Reshaping a minibinder for a GNAT family acetyltransferase

The surface this minibinder covers, on a GNAT family acetyltransferase from Imperialibacter, mixes charge with nonpolar patches. Strands carry arginines, histidines, glutamates and a tryptophan, loops supply prolines and aromatic rings, and acidic helical residues complete the site.

Target sequence: MIRNYLPDDYAKVMEVFRLNVPQFFASKEEADLTDYLKEHGESYYVIEVKGEIIGAGGHHYPLPGVGRLSWDFFRPEVQGKGWGRKLINHSLDEIRSKKHVKRLEVWTSQQSYQFYAKFGFNVHRVEKDFWAKGFDLYHMEMIADKIQRPAFF

Starting binder, 90 residues: MTVPEYFAELRDLIAQLEAKKTLLGRLGILDAKEVAILQRLIDEFADAVEIIAKSDMPDKVKGSYLRDAIKDAKKILAKLEEKLEAYRRQ

Folding the sequences together gives this model.
């Protein structure tokens, strides 16, 4: 079940985040996630199965008219089982409900950019070691024609 | 911080980004495509300042946009400074 993040979920969400370190995130990004959850927790979601949080992710609006997917991660043992698609589509559906959004984007890494490409995001910019040494920025944007209609897979 | 203080900080970061873009372009550290992409990012920050300032949204909402923009601008600027420092060590 996908549901809204609540502050009481913080410890469990951080546990799942740490399972993705160092493969998908640098350890120093834990502080950034903590700050993000304080600022944007109301548009953050968790995947809960039998009382366990197995994944999390969400979105925010960094600029007027811009929606950005942010901090999507999953327990390693559940990756490849369609939960990523469900979570991303949930966030995209929420963004699309805001009629004034003109651009969708994600700031991700070399480890994950191909996952977002399946939803119609294209690489706009790459910056080596942007997040930390060994963690490049893949700045991706959705093609305008697809903002109103998700790409299913 | 207050909304006026956030605006002042973001405007200062925009000016710093413009200066670094120009310098790094002249030094050849950024190629023409990279300069154009960076210019678009800078223009988006400047446009956001205008939109937020003219809006009637509550200060809480204005503050949230400005803090996000400041975070993004700071990360971009830090990377540009790193590129300049790496160039100078050569």
């Amino acid at each position: 079940m996908i549901r809204n993040y609540l502050p009481d979920d913080y410890a469990k969400v951080m546990e799942v985040f740490r399972l993705n370190v160092p493969q998908f995130f640098a350890s120093k990004e834990e502080a950034d996630l903590t700050d993000y959850l304080k600022e944007h927790g109301e548009s953050y979601y968790v995947i809960e199965v039998k009382g366990e949080i197995i994944g999390a992710g969400g979105h925010h609006y960094p600029l007027p008219g811009v929606g950005r997917l942010s901090w999507d991660f999953f327990r390693p043992e559940v990756q490849g089982k369609g939960w990523g698609r469900k979570l991303i589509n949930h966030s995209l559906d929420e963004i699309r409900s805001k009629k004034h959004v003109k651009r969708l984007e994600v700031w991700t890494s070399q480890q994950s950019y191909q996952f977002y490409a399946k939803f119609g995001f294209n690489v706009h910019r790459v910056e080596k070691d942007f997040w930390a040494k060994g963690f490049d920025l893949y700045h991706m944007e959705m093609i305008a024609d697809k903002i109103q209609r998700p790409a299913f897979f | 911080m207050t909304v006026p203080e956030y605006f002042a900080e973001l405007r200062d970061l925009i000016a710093q980004l413009e200066a670094k873009k120009t310098l790094l372009g002249r030094l050849g550290i950024l190629d023409a495509k990279e300069v154009a992409i960076l210019q678009r990012l800078i223009d988006e920050f400047a446009d956001a300042v205008e939109i937020i300032a003219k809006s009637d949204m509550p200060d809480k909402v204005k503050g949230s946009y400005l803090r996000d923009a400041i975070k993004d601008a700071k990360k971009i600027l830090a990377k540009l400074e790193e590129k300049l420092e790496a160039y100078r060590r050569q």

The binder meets the target through its second and third helices. All structures and binding changes here are computed, not measured. Each mutant is made from, and compared with, the template, meaning the best design so far.

Problem: How does K79N fare against the target compared with the starting design?

Solution: It is predicted to fare better and becomes the template. On helix 3, lysine touches target E127 and F130 and hydrogen-bonds to the K128 backbone. Asparagine keeps only F130, but binder K75 gains contact with target W131, and binder I76 with target F130. The shorter side chain may let its neighbours settle against this aromatic loop.

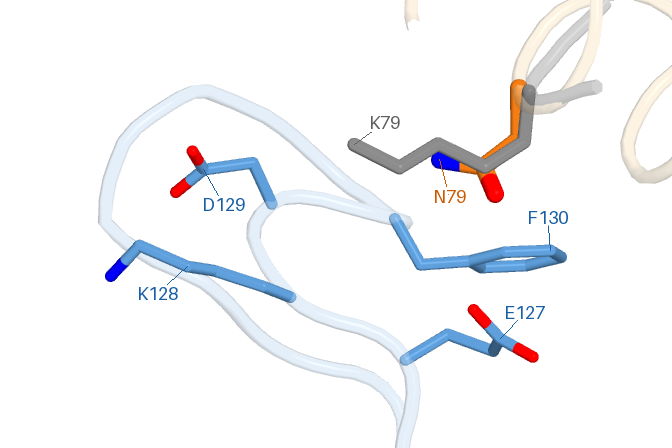
K79N, with the old side chain gray, the new one orange, and target E127, K128, D129 and F130 blue. Only one of the repeated predictions is pictured each time, with dashes for its possible hydrogen bonds; the text goes by what most predictions agree on, which may be fewer bonds.

Problem: Does K83F improve binding, or is it a liability?

Solution: It is a severe predicted liability. The helix 3 lysine forms a salt bridge with target E127, which phenylalanine cannot do. That loss may contribute, but the mutant cannot be placed reliably on the target.

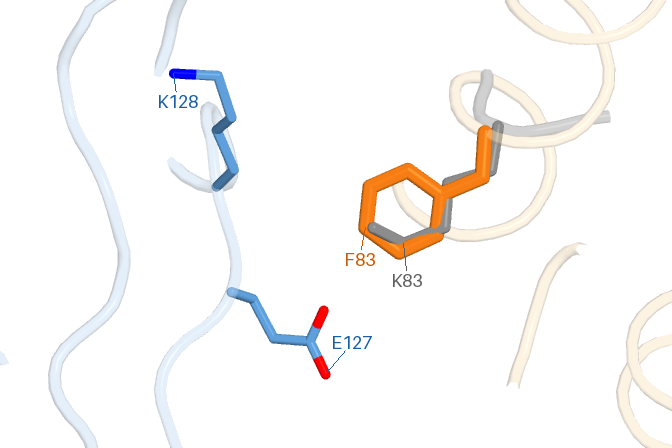
K83F laid onto the template's pose, near target E127 and K128.

Problem: Judge the L41Y mutant: does binding drop?

Solution: No, predicted binding holds steady, and the template keeps leucine. On helix 2, leucine rests against target R125. Tyrosine also reaches target W107 and H139 and hydrogen-bonds to R125 and H139. The contacts do not explain why these additions bring no gain.

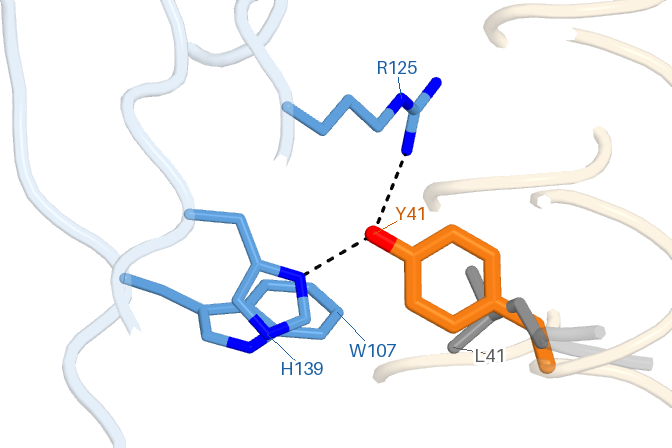
L41Y beside target W107, R125 and H139.

Problem: Suppose D31N+E44D is swapped in. Is that an upgrade?

Solution: Yes, a predicted upgrade, and both mutations join the template. Binder loop position 31 has no steady target contact before or after. On helix 2, aspartate preserves glutamate's salt bridge with target R103. A shorter acid may hold that pairing with less flexibility, though neither mutation can be credited alone.

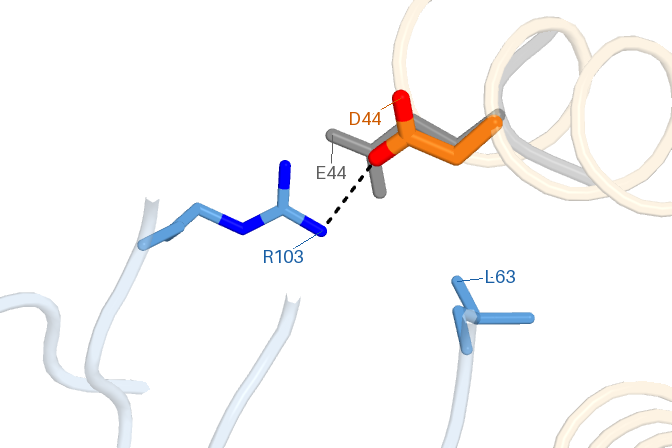
E44D beside target L63 and R103.

Problem: Does R67N+K75Y gain or lose affinity?

Solution: It loses a great deal of predicted affinity. On helix 3, R67 forms a salt bridge with target E39, and K75 lies against target F130 and W131. Removing two positive charges may weaken attraction to the acidic patch, but the mutant's placement is too uncertain to tell.

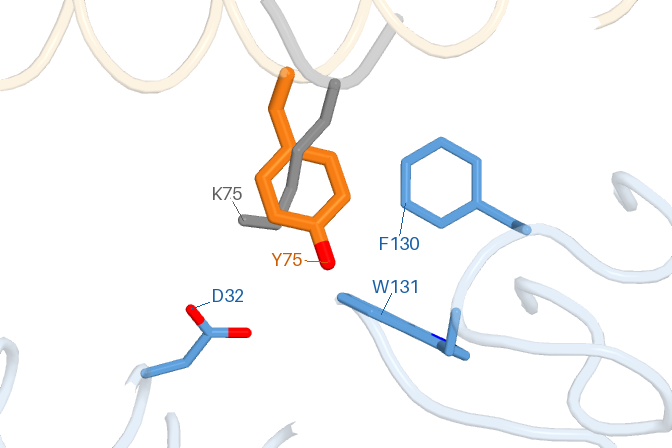
K75Y with target D32, F130 and W131.

Problem: How does I37K compare with the template?

Solution: It is predicted to fare worse. The helix 2 isoleucine leans on target R125, whereas lysine touches target H124 and hydrogen-bonds to its backbone. The new bond apparently does not repay the lost packing, and a positive charge may be unwelcome near arginine.

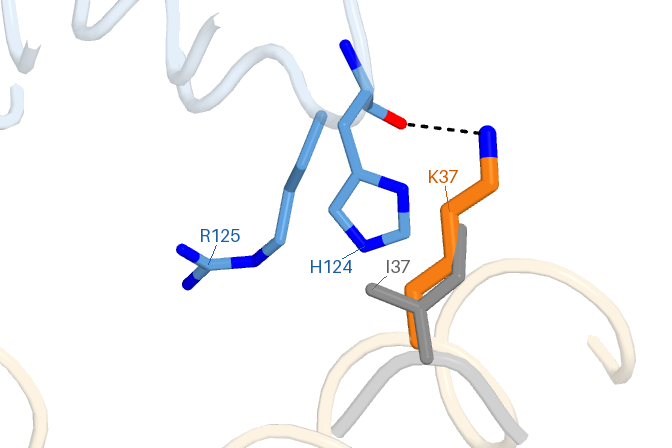
I37K beside target H124 and R125.

Problem: Does D68N+D72E help binding or hinder it?

Solution: It greatly hinders modelled binding, leaving no dependable arrangement of the complex. On helix 3, D68 hydrogen-bonds to target H40 and touches P62, while binder D72 forms a salt bridge with target R68 and touches W107. One mutation removes a charge and the other adds a carbon, suggesting that charge or reach matters closely here.

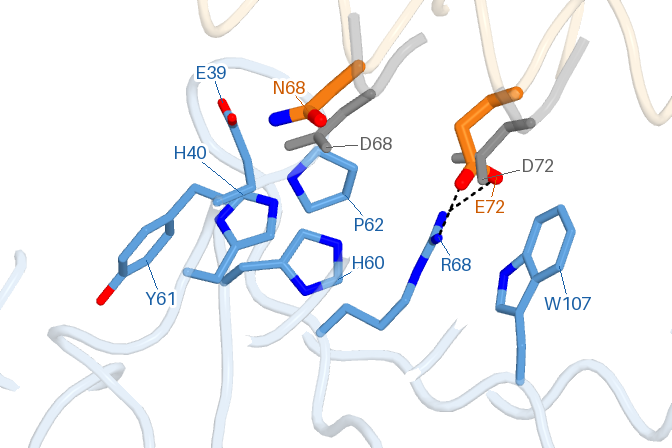
D68N+D72E with target H40, P62, R68 and W107.

Problem: Consider I37T+D72T: does binding fall?

Solution: Yes, predicted binding falls sharply. Binder T37 keeps target R125 and adds H124. Binder T72 still touches target W107 but loses the salt bridge to R68, and binder D68 loses contact with target P62. The missing charge pair is a plausible cause, though the mutations are not separated.

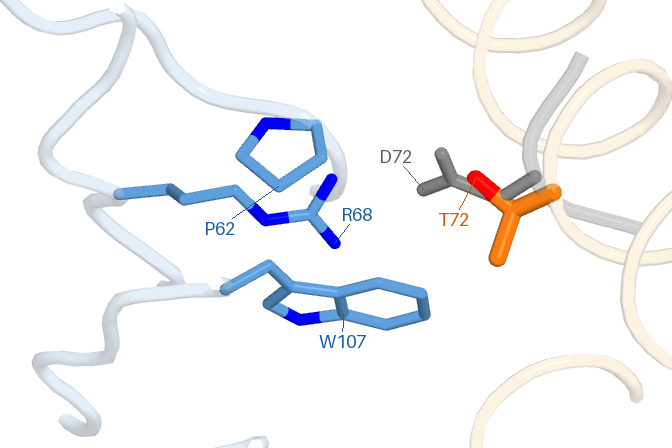
D72T beside target P62, R68 and W107.

Problem: Would swapping in D68Y be an upgrade?

Solution: No, it is a large predicted downgrade, with no trustworthy binding position. Aspartate's hydrogen bond to target H40 and contact with P62 suggest a snug polar site that a bulky, rigid ring fits poorly.

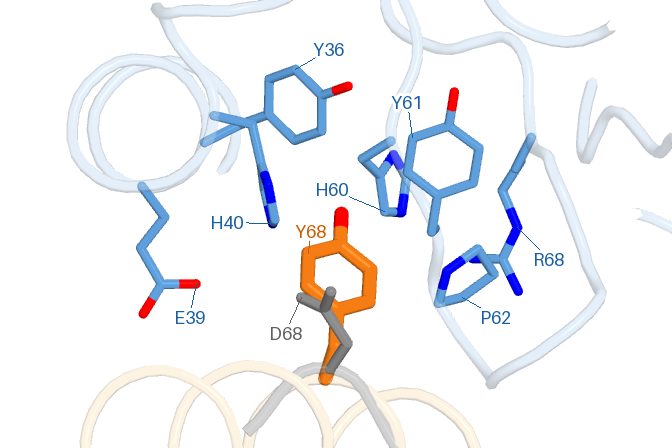
D68Y with target E39, H40, H60 and P62.

Problem: Tell me, does L38H+I52L gain or lose affinity?

Solution: It gains predicted affinity, and both helix 2 mutations enter the template. L38 has no steady target contact, whereas histidine hydrogen-bonds to target E127. Leucine at binder position 52 keeps isoleucine's nonpolar contact with target P64. Either the new bond or a better fit against the proline could account for the gain.

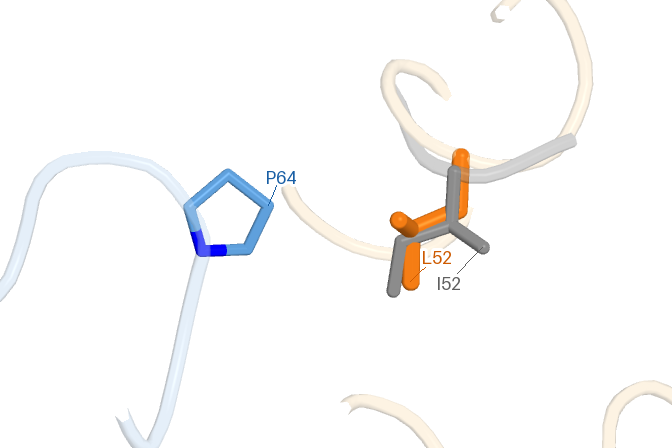
I52L beside target P64.

Problem: How does H38Y+R40E fare against the template?

Solution: It fares worse in the prediction. Tyrosine keeps the hydrogen bond to target E127. On helix 2, R40 touches target H124 and forms a salt bridge with E141, despite the like charge of target R103 nearby. Glutamate only hydrogen-bonds to H124, and binder K75 loses target D32 and W131. These losses may outweigh any relief from repulsion.

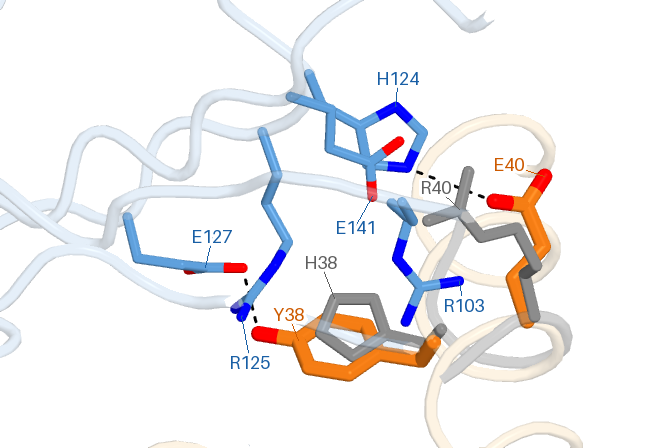
H38Y+R40E with target R103, H124, E127 and E141.

Problem: Is R40M+D72F an improvement or a liability?

Solution: It is a major liability for computed binding. Two nonpolar side chains replace the salt-bridge partners of target E141 and R68. Stranding those charges is probably costly, although the new contacts cannot be modelled with confidence.

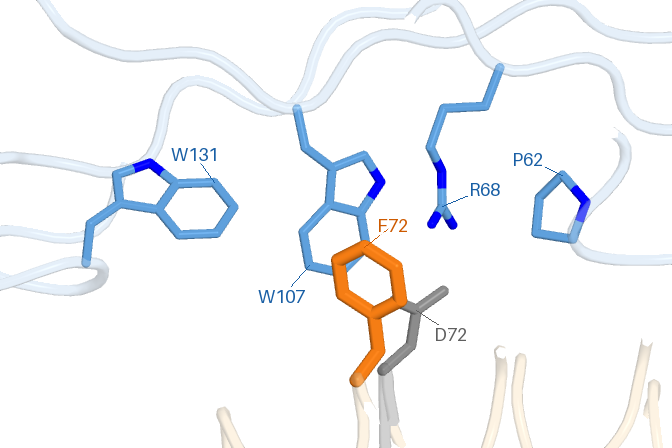
D72F with target P62, R68, W107 and W131.

Problem: Judge A48S+D72M: does binding drop?

Solution: Yes, predicted binding drops steeply. On helix 2, A48 grazes target L63 and P64, while serine sits against L63. Methionine touches target W107 and F130 but gives up the R68 salt bridge. Binder D44 loses target R103, and binder I51 and L52 leave target P64 as binder M57 meets it. The interface seems to shift, with nonpolar contact failing to replace charge pairing.

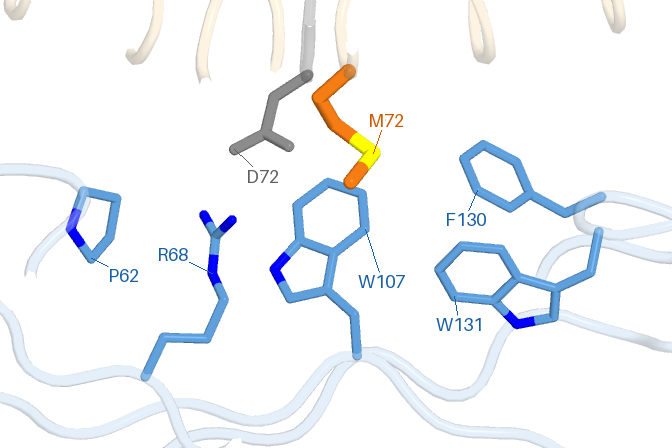
D72M with target R68, W107 and F130.

Problem: Suppose R40K+Y65F goes in. Is that an upgrade?

Solution: No, the prediction is more of a wash, and the template stays. Lysine remains near target R103 but loses H124 and E141. On helix 3, phenylalanine covers target Y61, L63 and P64 just as tyrosine does. Both the hydroxyl and the E141 bridge may be dispensable, unless the mutations offset each other.

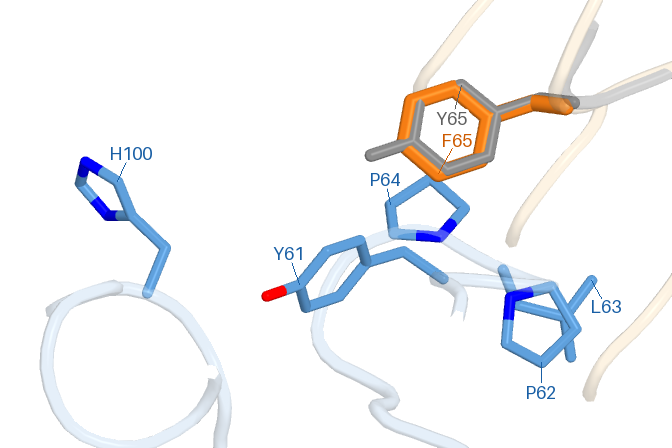
Y65F beside target Y61, P62, L63 and P64.

Problem: Does A69G gain or lose affinity?

Solution: Neither; predicted affinity is about unchanged, and alanine stays. This helix 3 residue only brushes target P62 and L63. Glycine still skims P62, and binder I37 gains contact with target H124. The methyl group appears to contribute little to the interface.

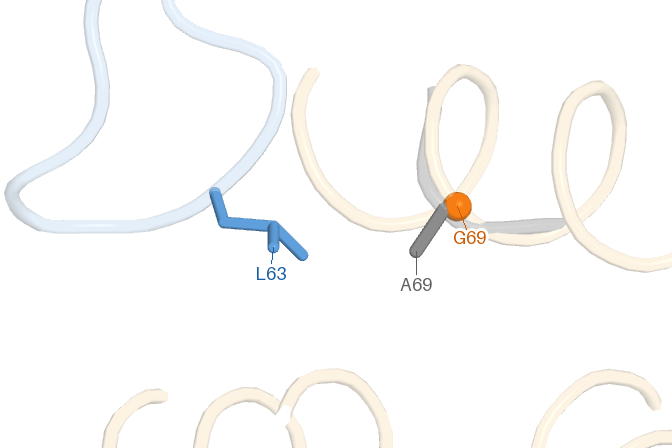
A69G beside target L63.

Problem: Briefly, how does R40V+F45H fare?

Solution: It is predicted to fare worse. Valine gives up arginine's contacts with target H124 and E141, and histidine loses the light touch of helix 2 residue F45 on target L63. Neither engages the target steadily, and binder K75 loses target D32 and W131. The thinner interface likely explains the decline.

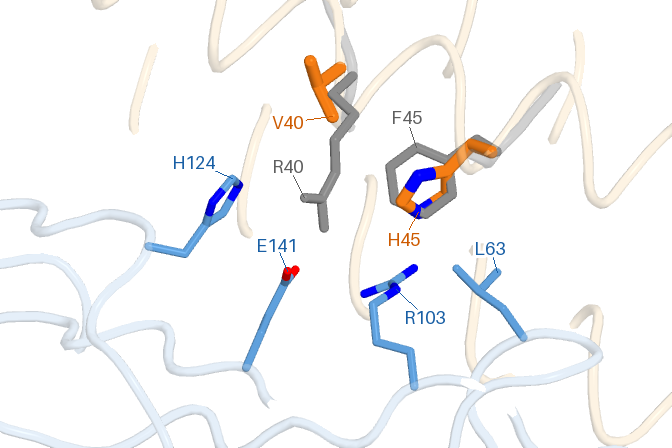
R40V+F45H with target L63, R103, H124 and E141.

Problem: Does K75L+K83N improve binding, or is it a liability?

Solution: Neither; it is predicted to be neutral and is not carried forward. Leucine keeps target F130 but loses W131 and the D32 salt bridge. Asparagine trades the salt bridge with target E127 for a faint contact. Neither bridge seems essential, so charge loss alone probably does not explain K83F.

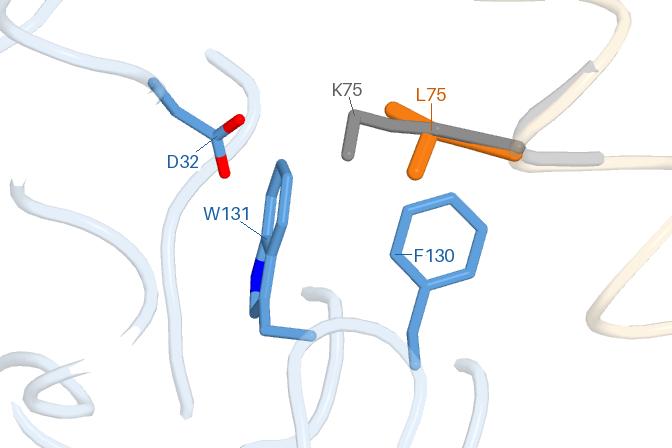
K75L beside target D32, F130 and W131.

Problem: Assess R67H+D68R: does binding drop?

Solution: Yes, predicted binding drops. Histidine reduces the salt bridge with target E39 to a hydrogen bond. The new arginine keeps target H40 and P62, adds H60, and pairs with E39, as does binder K71. However, binder S64 loses its hydrogen bond to target E39, and binder K75 its bridge to target D32. The rearranged network is apparently less favourable despite its new contacts.

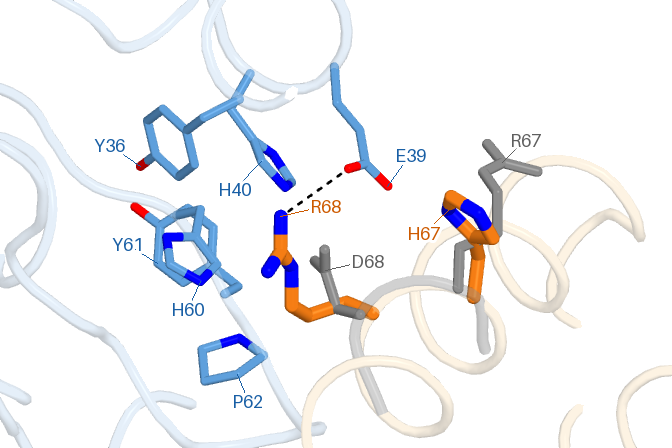
R67H+D68R with target E39, H40, H60 and P62.

The best design overall carries D31N+L38H+E44D+I52L+K79N. It is predicted to bind far better than the start, and its interface is modelled confidently.

Final binder: MTVPEYFAELRDLIAQLEAKKTLLGRLGILNAKEVAIHQRLIDDFADAVEILAKSDMPDKVKGSYLRDAIKDAKKILANLEEKLEAYRRQ

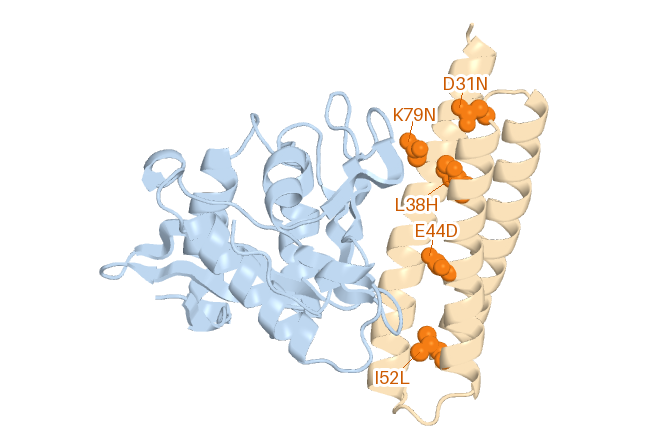
The final complex, with the target pale blue, the binder pale orange, and side chains that differ from the start as orange spheres.

For this target, the predictions favour keeping short acids at binder positions 68 and 72, facing target H40 and R68 respectively. Every mutant altering either does worse, although only D68Y isolates one. Elsewhere on helix 3, they favour asparagine at 79 beside target F130, and the best design keeps an aromatic ring at 65 against the proline-bearing loop and arginine at 67 opposite target E39.

On helix 2, the favoured combination is isoleucine at 37 against target R125, histidine at 38 for target E127, a positive side chain at 40, aspartate at 44 for target R103, and nonpolar residues at 51 and 52 over target P64. Most of that evidence comes from paired mutations. The predictions argue against lysine at binder position 37, tyrosine at 68, phenylalanine at 83 and uncharged residues at 72, and against assuming that added contacts mean tighter binding.